Designing a minibinder against a Paracoccaceae sulfotransferase family protein

The target is a sulfotransferase family protein from Paracoccaceae, and the sequence used here may be a single domain of it.

Target sequence: MVLVSHDRMFVFIKTGKTASTSVEMYLERWCRPPGARITERTRQHRSRHGIVGARMTGKPSRLGRWLHPWRNHMSATEIRDRLGRDRWGAYAKITSIRNPFDKALSQYLWHTRLPEPRDLHEAAAFRPAFTAHLRAYPGLTDHHTLHVDGAYAPDLTIRYEHLAQDLSDVCARLHLQWEPDRLAVTKRTRDGRLPLDAFYDDEAAAIVRDRYAWIFDRFGYAADPATPLPAPHHDITGAA

The site combines a strand carrying R46 and S47, helical residues R62, L63, G64, W66, L67 and R82, and loop residues including R43, Q44, R48, P60, S61, P69 and W70. The binder is a 77-residue miniprotein.

Starting design: SVEEIIEEIKKVLREFGMKVEDGEIDETLEEVSLGDIMNVEDPDNLTPEQEKELDKLLDKLEKYKNEHGNLVVPKKN

All structures and outcomes here are computed, and none has been confirmed by experiment. Swaps always refer to the binder, and each variant is compared with the current lead, which at first is the starting design.

What does N39R do in the binder's second strand?

Result: The swap is predicted to improve binding. The original asparagine hydrogen-bonds to the target's R43, whereas the arginine packs against it. This brings like charges together, but arginines can lie alongside each other, and the packing may outweigh the repulsion. N39R is carried forward as the current lead.

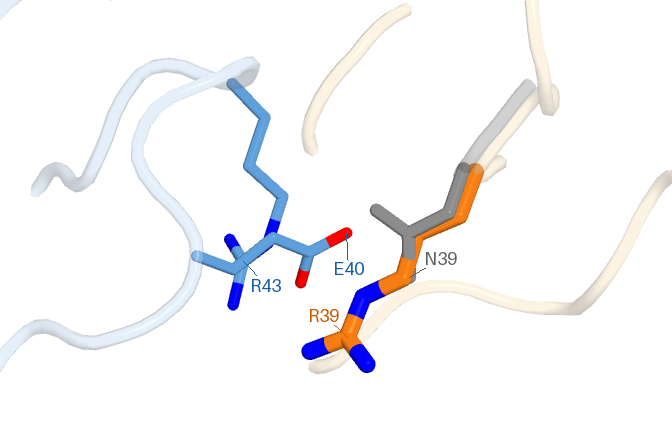
N39R beside the target's E40 and R43, with the old side chain gray, the new one orange and target residues blue. Here and below, any dashes link polar atoms that lie close in one sampled model; the discussion ignores those that don't recur across predictions.

How does K60E, a charge reversal in the binder's second helix, fare?

Result: Predicted binding is about the same. Neither lysine nor glutamate keeps a steady contact with the target, which probably explains why the charge matters little here. The swap is not kept.

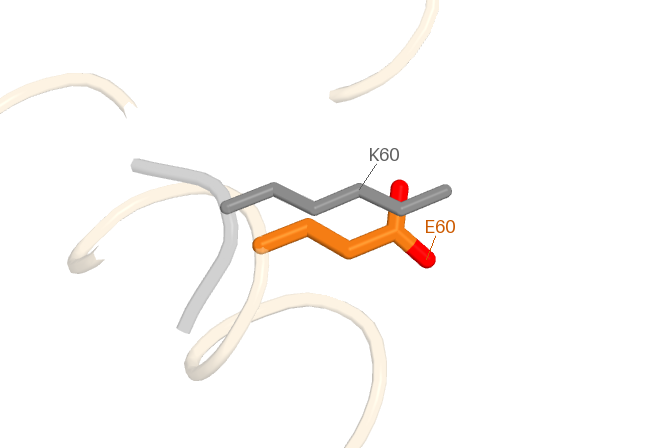
K60E, with no target residue near enough to draw.

What about K63E, one turn further along that helix?

Result: This variant is also predicted to leave binding essentially unchanged. Position 63 of the binder makes no consistent target contact with either side chain, and the current lead stands.

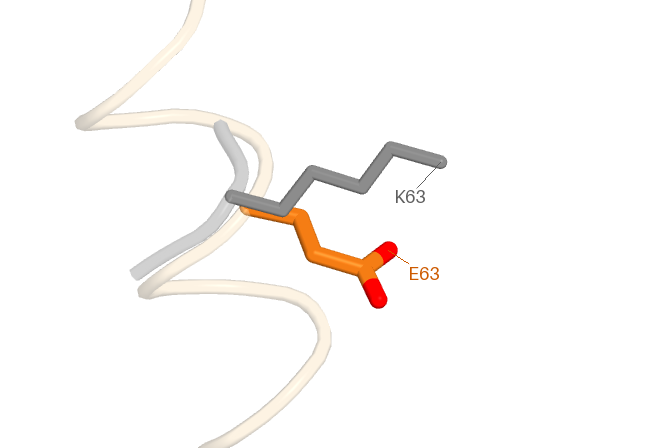
K63E, with no target residue within drawing range.

What happens with L34I, in the binder loop that lies across the site?

Result: L34I is predicted to impair binding. Leucine rests against the target's W66 and L67, but isoleucine reaches only W66. The backbone hydrogen bond from the binder's G35 to the target's L67 also disappears. Isoleucine branches closer to the backbone, a shape that seems to fit this hydrophobic patch less well. Leucine stays.

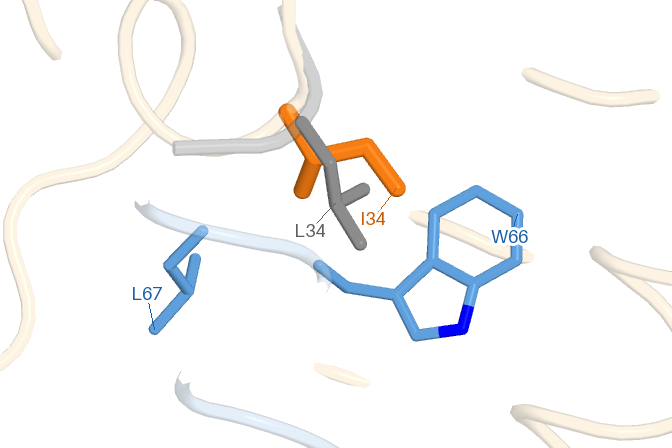
L34I with the target's W66 and L67.

What is the effect of S33E, next door in the same loop?

Result: The glutamate is predicted to boost binding. Serine hydrogen-bonds to the target's Q44. Glutamate keeps that bond, adds one to W70, packs against R46 and forms salt bridges with R46 and R82, so a negative charge appears to suit these arginines.

Elsewhere, the binder's P43 gains contact with the target's G64, while the binder's T28 leaves the target's R48 and the G35 backbone bond is lost. The current lead now carries S33E+N39R.

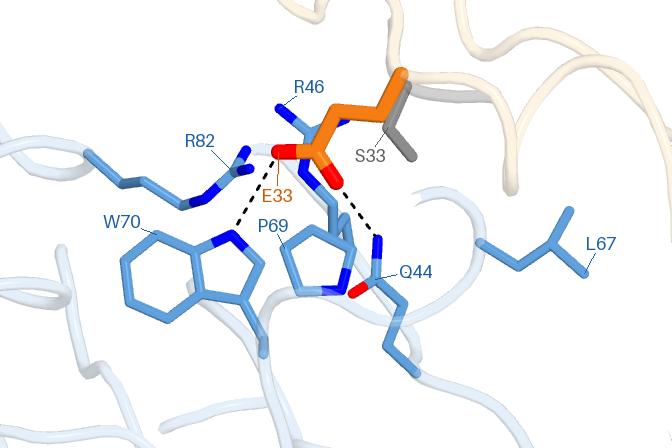
S33E among the target's Q44, R46, L67, P69, W70 and R82.

How does the loop respond to L29P+E33S?

Result: Together these swaps are predicted to diminish binding. The binder's L29 lies against the target's R46 and S47, while proline touches only R46. Serine at 33 retains the bond to the target's Q44 and packs on P69, but gives up the salt bridges and the bond to W70.

The binder's E31 picks up a salt bridge to the target's R82 and the G35 backbone bond returns, apparently without making up the difference. Undoing S33E probably contributes to the loss, and the proline's own effect is unknown. Neither swap is kept.

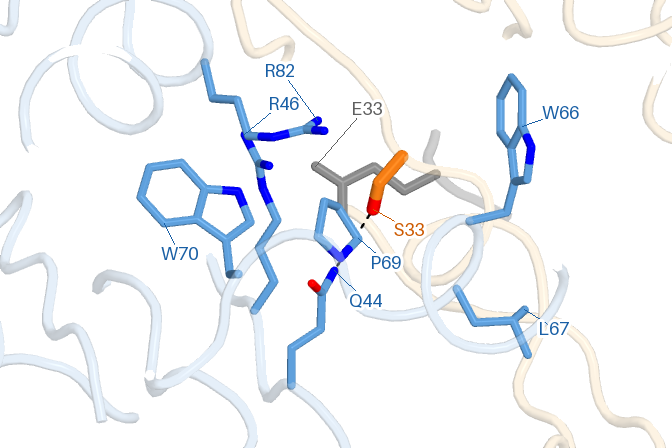
E33S with the target's Q44, R46, W66, L67, P69, W70 and R82.

What does E62L do in the binder's second helix?

Result: It is predicted to impair binding severely. The binder's E62 forms a salt bridge with the target's R62 and packs against W66. Leucine could in principle pack on tryptophan, but it cannot pair with a positive charge. The variant yields no reliable bound structure, so the lost salt bridge is a likely cause only. Glutamate stays.

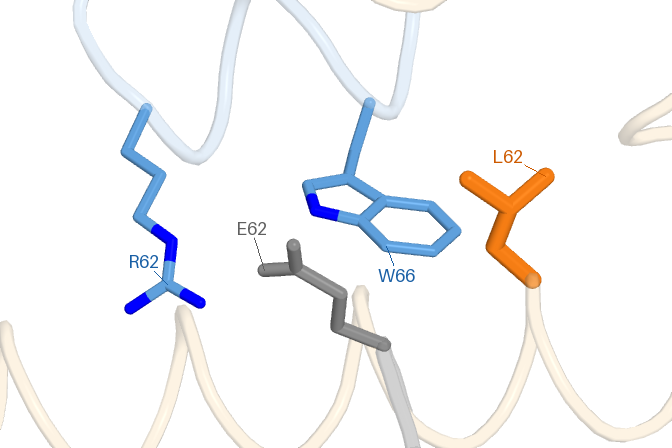
E62L laid onto the earlier design's pose, beside the target's R62 and W66.

And D36L, back in the binder's loop?

Result: A large drop in binding is predicted. The binder's D36 makes a salt bridge with the target's R46, and with leucine in its place the complex cannot be modelled with confidence. This suggests that R46 needs a charged partner here, and the aspartate is retained.

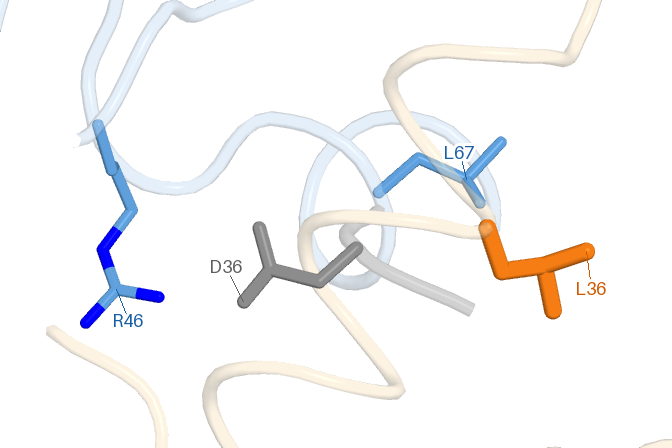
D36L superimposed on the earlier design's pose, near the target's R46 and L67.

What comes of E33D+R39H?

Result: The pair is predicted to improve binding. The shorter aspartate keeps the hydrogen bond to the target's Q44 and the salt bridge to R46. It packs against Q44 and P69 but no longer reaches W70 or R82. Histidine at 39 still lies against the target's R43 and, being mostly neutral, avoids the like-charge pairing.

Nearby, the binder's G35 regains its backbone bond to the target's L67, and the binder's D36 adds a hydrogen bond to Q44 and packing on R46. The binder's E31 loses its backbone bond to the target's R46, and its P43 leaves the target's G64. A better-seated loop and less repulsion are both plausible reasons, but neither swap is tested alone. Both enter the current lead.

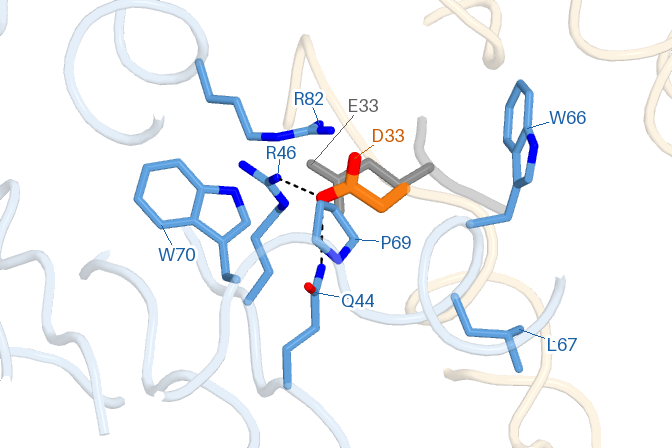
E33D surrounded by the target's Q44, R46, W66, L67, P69, W70 and R82.

How does L13I, in the binder's first helix, compare?

Result: This small chemical change is predicted to diminish binding sharply. Both side chains pack against the target's L63, and the binder's D26 even gains a hydrogen bond to the backbone of the target's R48. The contacts do not explain the loss, though isoleucine may sit less comfortably in the helix. The swap is dropped.

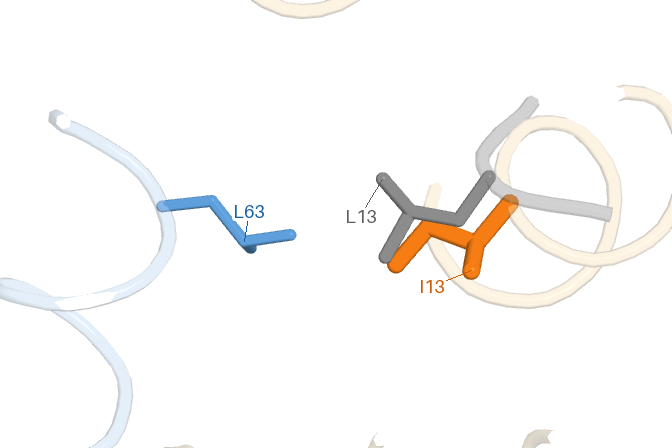
L13I next to the target's L63.

What follows from the loop swaps D36W+P43L?

Result: They are predicted to impair binding greatly. Tryptophan at 36 finds no steady partner, forfeiting the aspartate's contacts with the target's Q44 and R46. Leucine at 43 packs on the target's L63 and L67 as proline does, but the backbone hydrogen bond to S61 is gone.

The binder's D44 also loses its hold on the target's P60 and the S61 backbone, and the G35 bond breaks. The damage cannot be assigned to either swap, although it agrees with D36L. The current lead is unchanged.

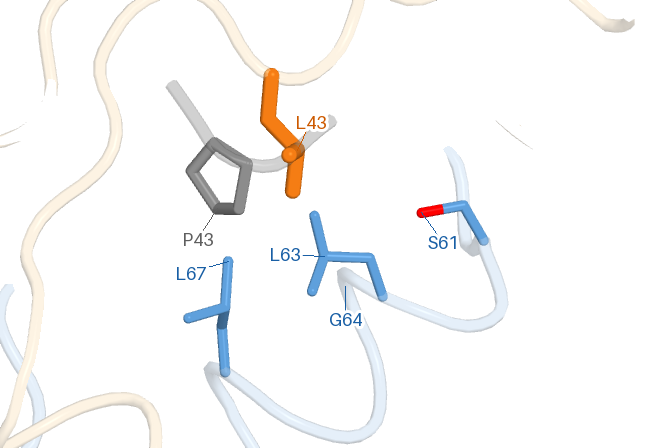
P43L with the target's S61, L63, G64 and L67.

What does shortening a helix side chain with E62D do?

Result: Little change in binding is predicted. Aspartate preserves the salt bridge to the target's R62 and hydrogen-bonds to W66 instead of packing on it. Set beside E62L, this suggests that charge matters more than length here. The current lead keeps its glutamate.

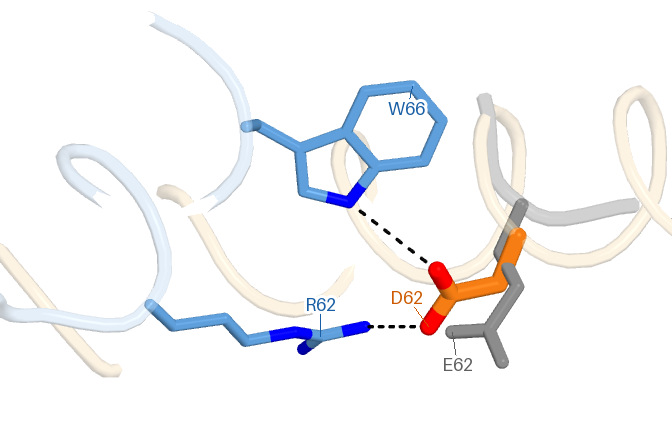
E62D with the target's R62 and W66.

How does the bulkier loop residue in T28W fare?

Result: The tryptophan is predicted to diminish binding substantially. Threonine only grazes the target's R48, whereas tryptophan packs against it. The binder's E31 regains its backbone bond to the target's R46, but G35 loses its bond to the target's L67, and D36 its Q44 bond and R46 packing. The large ring may pull the loop out of position, and it is not kept.

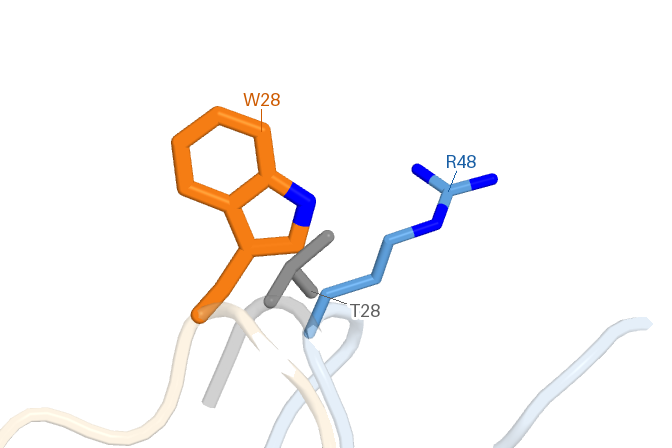
T28W beside the target's R48.

What does L34I do now that the binder carries D33 and H39?

Result: Again it is predicted to impair binding, this time by a wide margin. Isoleucine keeps contact with the target's W66 and loses L67, and new contacts from the binder's D26 and T28 around the target's S47 and R48 do not compensate. The G35 bond survives here, so the missing packing on L67 is the likelier common cause. Leucine remains.

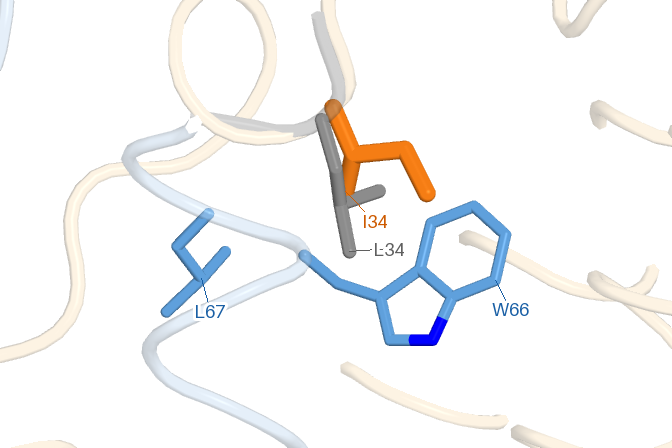
L34I in the current lead, with the target's W66 and L67.

What is the effect of L13V+D44T?

Result: Predicted binding falls steeply. Valine at 13 still touches the target's L63. The binder's D44 packs on the target's P60 and S61 and hydrogen-bonds to the side chain and backbone of S61, whereas threonine shifts to the target's G58 and K59.

The binder also loses the G35 backbone bond, the D36 bond to the target's Q44 and the packing of P43 on the target's L63. Either swap could be responsible, especially given L13I, and neither is kept.

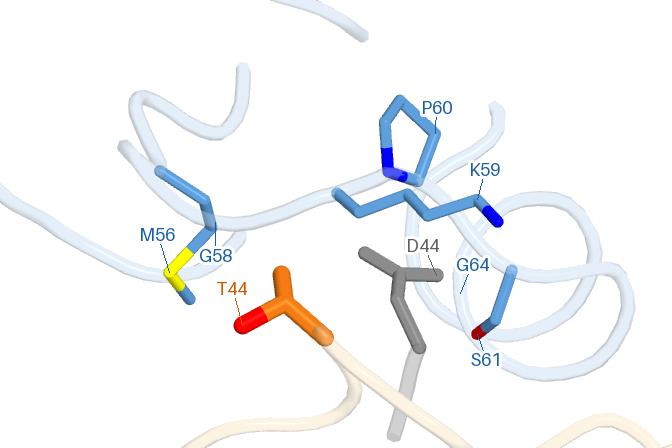
D44T near the target's M56, G58, K59, P60, S61 and G64.

The best design overall comes from the E33D+R39H variant and differs from the start by S33D+N39H. It is predicted to bind far better than the starting design, with a confidently modelled interface.

Final design: SVEEIIEEIKKVLREFGMKVEDGEIDETLEEVDLGDIMHVEDPDNLTPEQEKELDKLLDKLEKYKNEHGNLVVPKKN

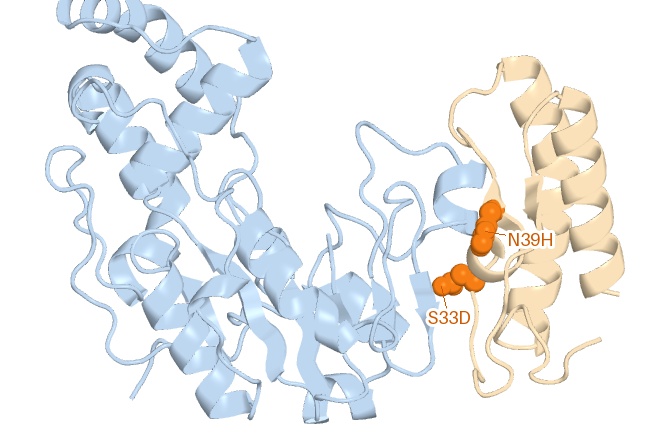
The final complex, with the target pale blue, the binder pale orange and side chains that differ from the start as orange spheres.

For this target, the predictions favor a hydrophobic center flanked by acidic side chains. The binder's L13, L34, M38, V40, P43, L46, L58, L61 and L71 cover the target's L63, W66 and L67, with leucine preferred over isoleucine at 13 and 34. Acids at binder positions 33 and 36 pair with the target's R46. Either glutamate or aspartate at 62 joins the binder's D55 and D59 around the target's R62.

The favored design also has a side chain at 39 that packs on the target's R43, and keeps the binder's P43 and D44 against the target's S61, although those two are changed only in combination with other swaps. Binder positions 60 and 63 tolerate charge reversal. The predictions argue against hydrophobic replacements for the acids at 36 and 62, branching near the backbone at 13 and 34, and a bulky tryptophan at 28.